An arginine juts from a helix of the target, chloroplastic adenylate kinase 1 from flowering plants (Mesangiospermae), placing a positive charge beside a patch of valine and leucine side chains. The design facing this site is a helical minibinder of 85 residues. Nothing here is measured in a lab: the structures are predicted, and each effect is judged from a model's assessment of the interface.

Target sequence: MARLVRVARSSSLFGFGNRFYSTSAEASHASSPSPFLHGGGASRVAPKDRNVQWVFLGCPGVGKGTYASRLSTLLGVPHIATGDLVREELASSGPLSQKLSEIVNQGKLVSDEIIVDLLSKRLEAGEARGESGFILDGFPRTMRQAEILGDVTDIDLVVNLKLPEEVLVDKCLGRRTCSQCGKGFNVAHINLKGENGRPGISMDPLLPPHQCMSKLVTRADDTEEVVKARLRIYNETSQPLEEYYRTKGKLMEFDLPGGIPESWPRLLEALRLDDYEEKQSVAA

Starting binder sequence: MDEELRRALEELRDLRPGGLPDPAFRNLKLALIFAALRDREEFDEEVDRAREVLRRAGDSPEARRVAERAAEIMRRVREKYFGDL

Co-folded model of the target and the binder:
């Protein structure tokens, strides 16, 4: 009974949101307080007992899906990518599949309500199966979408993953896909020196196995100019969204110090999850 | 009414008899839906998946023509929905 009510609520009286946000000055990427802790010295809450209704934000090239997926596994909540909801609905001929098809068959304008309907359907099904939270990826992307999302569910934390623009450009230009197996790789080698109090950033390439090396292809029309324009547009559209969540005390800004091996432990520390990950690593 | 998506879908359907494989057509239709949803990242992903399917379909002049025509269609859609916005 109580679990079904929780999925449909637009807000929570749990109180996490108003105590989890602190003003970050020139501080490091991990200055925000953890949303899972109240007051100093409190016991850590086990990952499965945490209130996890999270959103991941980040520019193209930042790798947010990878971090969201790792946290989904650690926290025992689904990683919901709204693009996958669209794909699944069309593949299964579900009840919204006709409405989605009409967008292209008839050139109808689309409202954000269709994505919210897909998300609501997924969240209701998940609650019925006993899911206790989620991590959203790919939605919201605008202020209006964030407002509509707030009418459907109560978001506890928004994690905004950040990298310097020149690193994002190099990551975007370094993307490769194997034309034979379809897997993605990245040939960029990042070695950005520290400046103005920012630490340096180093990231190794994600190179393919030998059989894929001669079959790598780049995305068509990916030039530095096009990528920079895309990043500028992302930043312009995301600023109001980030400010919306910041004023609600729900935004955690995280400057990635490097690639996944370097950034993952630091992200866990910022989320107050580092002790739990250590125990899982020892058990393996 | 957005006639560009309807026109693009019709043009893609016209490529099916000429050799556009069904999996590639499904990816491109998804890309058109993501364009309407203003989801640049998912749009690009589906176009990339379709391009991969087309590459596996072979190198015949017909296969190349189908791949080039599909790319032209999707470039036009990308410009309209993700140009400077």
């Amino acid at each position: 009974m109580a679990r079904l009510v929780r999925v449909a609520r637009s807000s929570s009286l749990f109180g996490f949101g108003n105590r989890f946000y602190s003003t970050s000055a020139e501080a490091s990427h991990a200055s925000s307080p953890s949303p899972f802790l109240h007051g100093g010295g409190a016991s850590r809450v086990a990952p499965k007992d945490r209130n996890v209704q999270w959103v991941f934000l980040g520019c193209p090239g930042v790798g947010k899906g990878t971090y969201a997926s790792r946290l989904s596994t650690l926290l025992g909540v689904p990683h919901i990518a709204t693009g996958d909801l669209v794909r699944e609905e069309l593949a299964s001929s579900g009840p919204l599949s006709q409405k989605l098809s009409e967008i292209v068959n008839q050139g109808k304008l689309v409202s954000d309500e269709i994505i919210v309907d897909l998300l609501s359907k997924r969240l209701e099904a998940g609650e019925a199966r006993g899911e206790s939270g989620f991590i959203l990826d790919g939605f919201p992307r605008t202020m209006r979408q964030a407002e509509i999302l707030g009418d459907v569910t109560d978001i506890d934390l928004v994690v905004n993953l950040k990298l310097p623009e020149e690193v994002l450009v190099d990551k975007c230009l370094g993307r490769r896909t194997c034309s034979q197996c379809g897997k993605g790789f990245n040939v960029a080698h990042i070695n950005l020196k520290g400046e103005n109090g920012r630490p340096g950033i180093s990231m190794d390439p994600l190179l393919p196995p030998h059989q894929c090396m001669s079959k790598l292809v780049t995305r068509a029309d990916d030039t530095e100019e096009v990528v920079k324009a895309r990043l500028r547009i992302y930043n312009e559209t995301s600023q109001p969204l980030e400010e919306y969540y910041r004023t609600k005390g729900k935004l955690m800004e995280f400057d990635l110090p490097g690639g996944i091996p370097e950034s993952w432990p630091r992200l866990l520390e910022a989320l107050r999850l580092d002790d739990y990950e250590e125990k899982q690593s020892v058990a393996a | 009414m957005d006639e560009e998506l309807r026109r693009a879908l019709e043009e893609l359907r016209d490529l099916r008899p000429g050799g556009l494989p069904d999996p590639a057509f499904r990816n491109l239709k998804l890309a058109l839906i993501f364009a309407a949803l203003r989801d640049r990242e998912e749009f690009d992903e589906e176009v990339d998946r379709a391009r991969e399917v087309l590459r596996r379909a072979g190198d015949s002049p017909e296969a190349r023509r189908v791949a080039e025509r599909a790319a032209e269609i999707m470039r036009r859609v990308r410009e309209k929905y993700f140009g400077d916005l």

That arginine is target Arg87, which starts out paired with binder Glu42 and Glu46. The binder's first helix lies against target Val104 and Asn105, its second covers the nonpolar patch, and its third runs past several target arginines. Each round changes binder residues in the working design, the best one so far, and is compared with it.

Round 1 makes the changes Asp2Glu and Leu37Met. In the first helix, Asp2 only grazes target Gly107 and Leu109. At the end of the second, Leu37 rests on target Val110 and Ile115, and its backbone hydrogen-bonds to Arg141. Predicted affinity is higher, and both changes are kept. Met37 retains those contacts and also reaches target Val86, while binder Ala36 gains contact with target Leu109 and a backbone hydrogen bond with Val110. Glu2 remains peripheral, so the flexible methionine is the likelier cause, though neither change is tested alone.

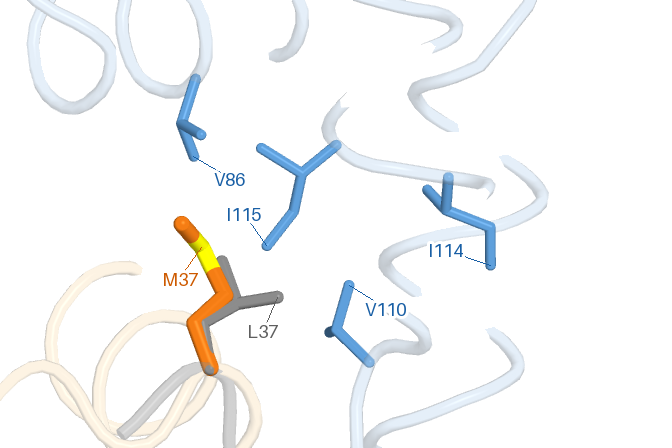
Leu37Met near target Val86, Val110, Ile114 and Ile115, with the old side chain gray, the new one orange and target residues blue. Here and below, any dashes link polar atoms that lie close in one sampled model; the description keeps to bonds found in a majority of the models.

Round 2 tries Phe34Arg in the second helix, where the phenyl ring lies against target Gly83, Val86 and Arg87. The variant is predicted to bind far more weakly and is dropped. Arg34 hydrogen-bonds to the target's Gly83 backbone but brings its charge close to Arg87, which loses its salt bridge to binder Glu42. Lost nonpolar contact and charge repulsion probably outweigh the new bond.

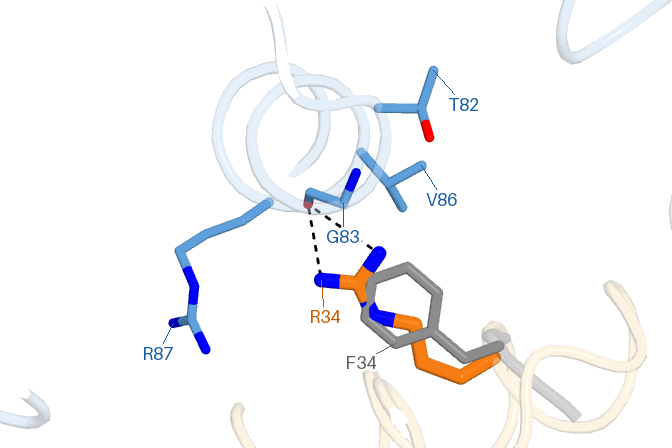
Phe34Arg beside target Thr82, Gly83, Val86 and Arg87.

Round 3 combines Arg6Glu, Ala36Arg, Met37Leu and Leu85Trp. On the target, Arg6 touches Asn105, Ala36 meets Leu109 and the Val110 backbone, Met37 sits among Val86, Val110 and Ile115, and the terminal Leu85 touches Ile233. The calculation strongly disfavors the set, and the working design stands. The model cannot place this binder reliably, so contacts offer no explanation and no single change can be blamed.

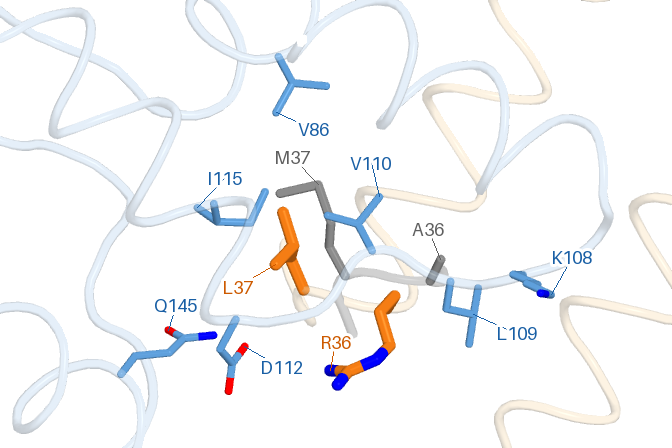
Met37Leu and Ala36Arg, with target residues including Val86, Leu109, Val110 and Ile115.

Round 4 pairs Phe34Tyr with Arg56Met. Phe34 covers target Gly83, Val86 and Arg87, while Arg56, in the third helix, skims target residues Gln180 to Gly182. Predicted affinity is much lower, so neither change is kept. Tyr34 hydrogen-bonds to the target's Gly83 backbone and no longer lies against Arg87, and Met56 only brushes Ser179. As in round 2, a polar group at position 34 may fit poorly, although Arg56Met could share the cost.

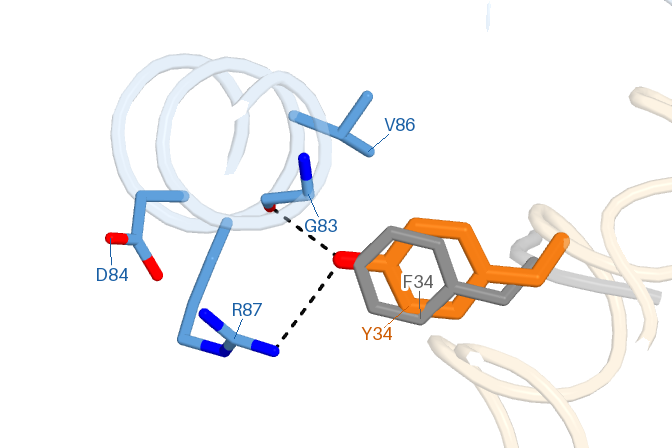
Phe34Tyr next to target Gly83, Asp84, Val86 and Arg87.

Round 5 introduces Arg13Gln, Glu45Gln, Glu46Arg and Glu52Thr. Arg13 hydrogen-bonds to target Asn105. Along the third helix, Glu45 lightly touches target Arg87 and Arg219, Glu46 pairs with Arg87, and Glu52 contacts Ser179. Together the changes are predicted to destabilize the complex greatly, and they are discarded. No dependable pose emerges. Removing acids and adding an arginine opposite a positive surface is a plausible cause, but it remains a guess.

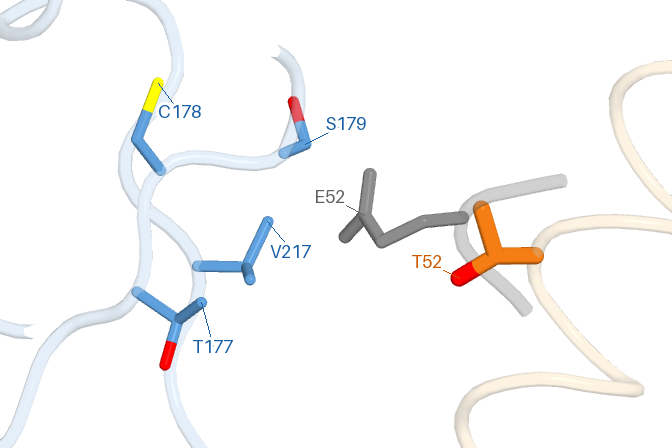
Glu52Thr with target Thr177, Cys178, Ser179 and Val217.

Round 6 tests Leu32Val, Phe34Glu, Arg38Tyr and Glu41Val. On the target, Leu32 touches Val104, Phe34 covers Gly83, Val86 and Arg87, the loop residue Arg38 meets Leu109, and Glu41 contacts Pro60 while pairing with Arg175 and Arg230. Predicted affinity falls sharply, leaving the working design as it is. The binder's placement is too uncertain to read contacts from. A cost for charge at position 34 would fit the earlier rounds, but is not isolated here.

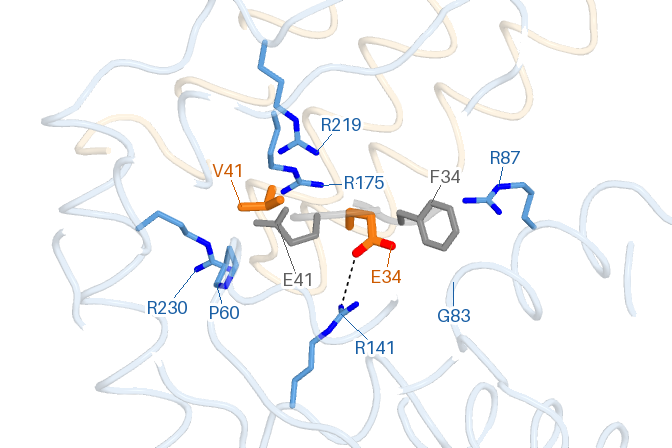
Glu41Val and Phe34Glu among target residues including Pro60, Gly83, Arg87, Arg175 and Arg230.

Round 7 makes the single change Lys29Phe in the second helix, where the lysine hydrogen-bonds to target Ser101. This variant is predicted to bind more tightly and becomes the working design. Phe29 lies against target Ser101 and Val104. Covering the valine with a ring is probably worth more than an exposed hydrogen bond, for which water competes.

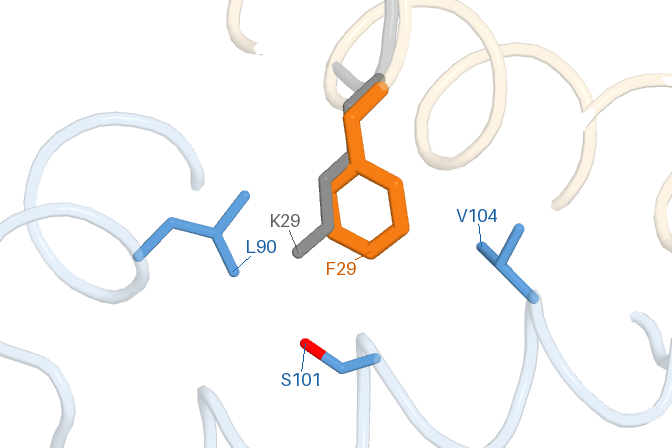
Lys29Phe near target Leu90, Ser101 and Val104.

Round 8 brings Leu5Met, Ala36Leu, Glu52Leu and Tyr81Leu. Leu5 touches target Gly107, Ala36 and the fourth helix's Tyr81 both touch target Leu109, and Glu52 now has no consistent partner. The calculation favors the set, and all four changes carry forward. Leu36 keeps the backbone hydrogen bond with target Val110 and spreads across Val104, Gly107, Lys108 and Leu109. Leu52 settles on target Thr177, Ser179 and Val217, and binder Arg6 gains a hydrogen bond to the target's Gln106 backbone. Met5 keeps the old contact, while Leu81 nearly loses its own. The added nonpolar contact at positions 36 and 52 likely helps, though their shares cannot be separated.

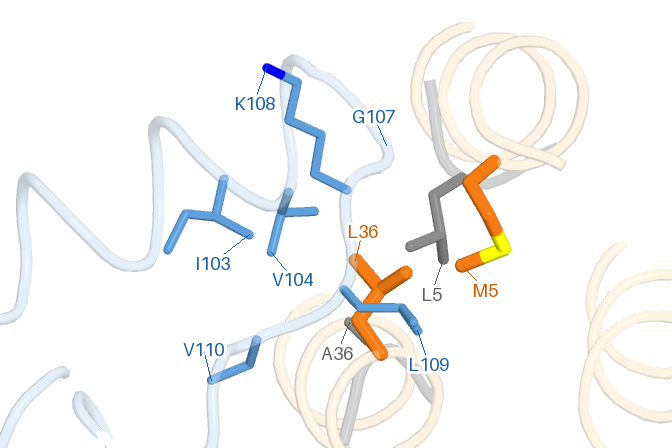
Ala36Leu and Leu5Met along target Ile103, Val104 and Gly107 to Val110.

Round 9 tries Arg6Tyr and Leu52Phe. Arg6 lies against target Asn105 and Gln106, bonding to the latter's backbone, and Leu52 rests on target Thr177, Ser179 and Val217. The pair is predicted to destabilize the complex and is set aside. Tyr6 scarcely reaches Asn105, Phe52 shifts onto target residues Ser179 to Gly182, and binder Arg51 loses its hydrogen bond to the target's Thr218 backbone. Either ring may be too bulky or rigid to reproduce the earlier fit.

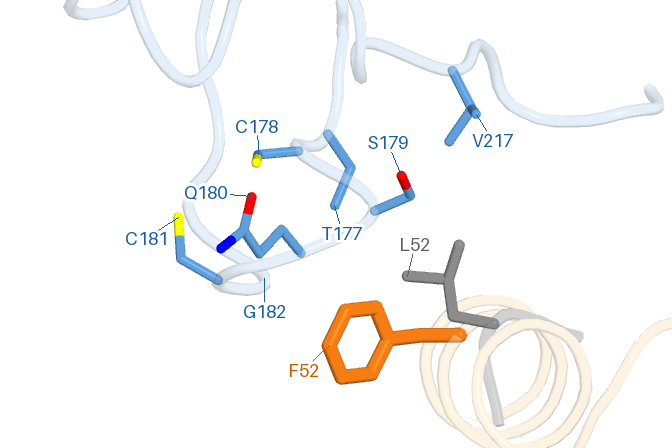
Leu52Phe beside target Thr177 to Gly182 and Val217.

Round 10 combines Arg6Lys, Arg38Lys, Glu41Thr and Arg49Thr. On the target, Arg6 engages Asn105 and Gln106, Arg38 touches Leu109 and bonds through its backbone to Arg141, Glu41 touches Pro60, and Arg49 sits near the like charge of Arg87. Predicted affinity is essentially unchanged, and the working design stays. Both lysines keep the packing but lose the hydrogen bonds, and Thr41 only grazes Pro60. Thr49 removes a likely repulsion, and binder Glu45 gains a salt bridge with target Arg175. Small gains and losses may cancel.

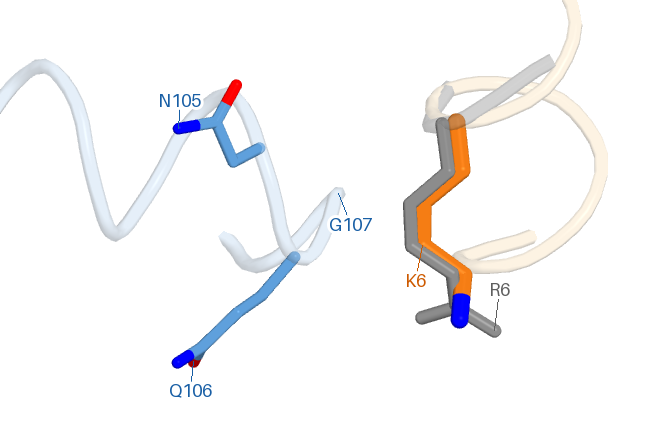
Arg6Lys with target Asn105, Gln106 and Gly107.

Round 11 makes Arg6Gln and Arg13Tyr in the first helix, where the arginines hydrogen-bond to the target's Gln106 backbone and to Asn105, respectively. The variant is predicted to bind much more weakly and is not kept. Gln6 now reaches target Leu109 and the Lys108 backbone, and Tyr13 touches Val104. Binder Glu2, Phe29 and Leu36 lose contact with target Lys108, Ser101 and Gly107, respectively. The pose appears to shift, suggesting that the arginines together help seat this helix.

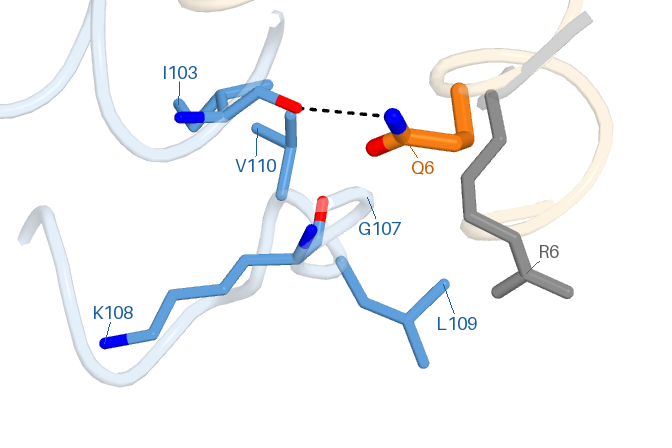
Arg6Gln, with the old binder laid onto the new pose, near target Ile103 and Gly107 to Val110.

Round 12 tests Leu9Glu, replacing a first-helix leucine that touches target Val104 and Asn105. The calculation shows no clear preference, so the leucine stays. Glu9 still touches Val104. Binder Arg13 loses its hydrogen bond to target Asn105, while binder Leu30 gains contact with target Val86. Position 9 is probably exposed enough for a carboxylate to remain in water.

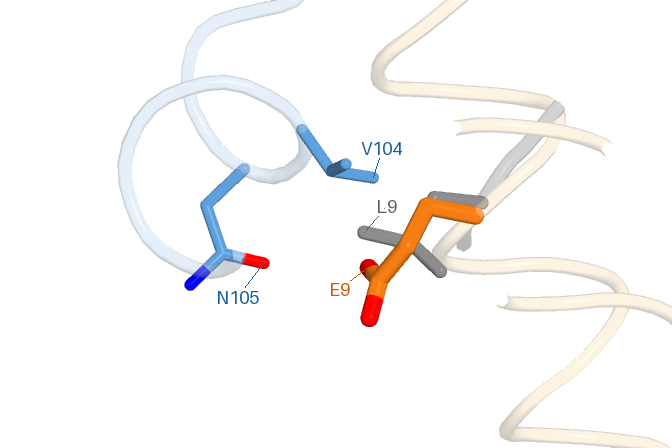
Leu9Glu next to target Val104 and Asn105.

Round 13 introduces Leu36Ala, Glu42Tyr, Glu46Arg and Leu85Tyr. Leu36 spans target Val104 and Gly107 to Leu109, both glutamates pair with target Arg87, and Leu85 touches target Ala229. The set is heavily disfavored by the calculation and is dropped. Ala36 keeps only Leu109 and the backbone bond with Val110. Tyr42 hydrogen-bonds to the target backbone at Thr82, Gly83 and Asp137, and Tyr85 meets Val226 and Arg230. Target Arg87, however, loses its acidic partners and faces binder Arg46. Lost charge pairing and reduced packing at position 36 probably outweigh the new contacts.

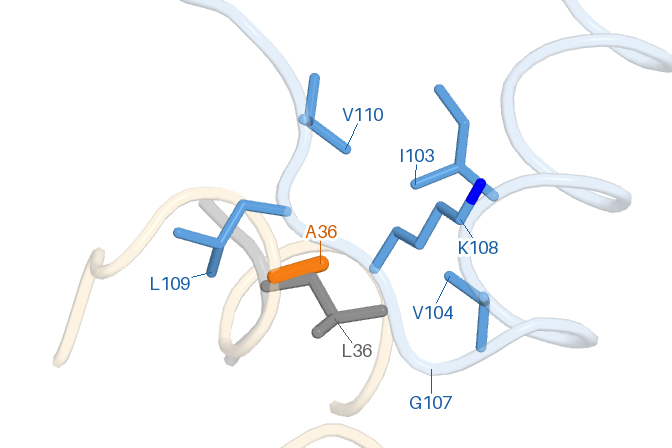
Leu36Ala against target Ile103, Val104 and Gly107 to Val110.

Round 14 pairs Arg13Glu with Glu41Ile. Arg13 hydrogen-bonds to target Asn105, and Glu41 touches target Pro60. Predicted affinity is lower, and neither change is adopted. Glu13 finds no lasting partner. Ile41 touches target Pro60 and Arg141, while the backbone of binder Met37 loses its bond to that arginine and binder Leu9 leaves target Val104. Either disturbance could account for the result.

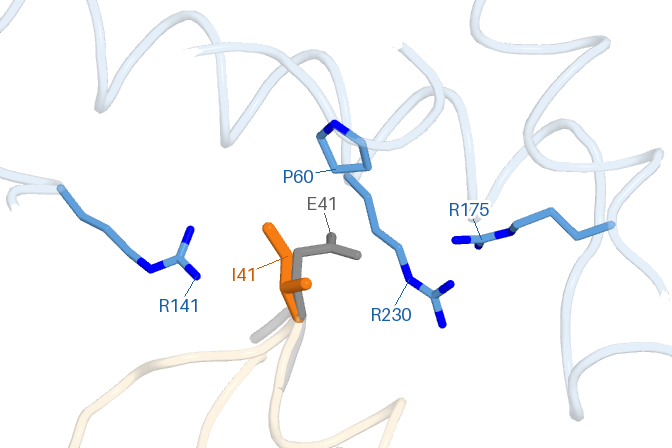
Glu41Ile among target Pro60, Arg141, Arg175 and Arg230.

The best design overall is the one from round 8, carrying Asp2Glu, Leu5Met, Lys29Phe, Ala36Leu, Leu37Met, Glu52Leu and Tyr81Leu. Its predicted affinity is far higher than that of the starting binder, and its interface is modelled with confidence.

Final binder sequence: MEEEMRRALEELRDLRPGGLPDPAFRNLFLALIFALMRDREEFDEEVDRARLVLRRAGDSPEARRVAERAAEIMRRVREKLFGDL

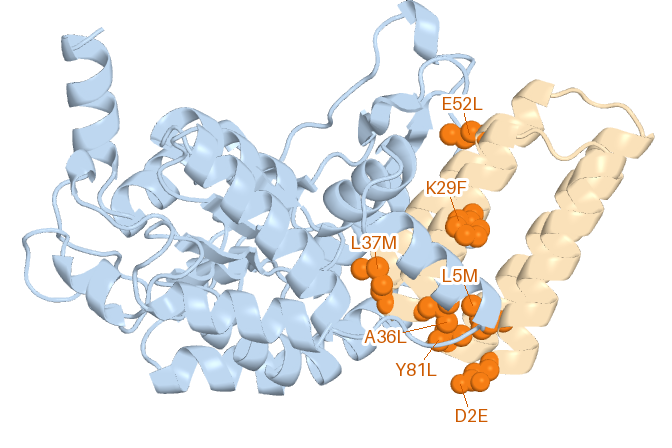
The final complex, with the target pale blue, the binder pale orange and side chains that differ from the start as orange spheres.

Against this target, the predictions favor a nonpolar face on the binder's second helix. The clearest evidence is for Phe29, over target Ser101 and Val104, and Phe34, against target Gly83, Val86 and Arg87. Leu36 along the target's Gly107 to Val110 loop, Met37 reaching target Val86, and the third helix's Leu52 near target Val217 also belong to favored designs, though each arrives with other changes. Around this core, the predictions favor keeping acids at binder positions 42 and 46 opposite target Arg87, and long basic side chains at 6 and 13 near target Asn105, again on evidence from combined changes. Binder position 9 tolerates glutamate. The calculation disfavors arginine at 34, as well as combinations that put other polar groups there, place arginine at 46, shrink Leu36, or bring aromatic rings to 6, 13 or 52.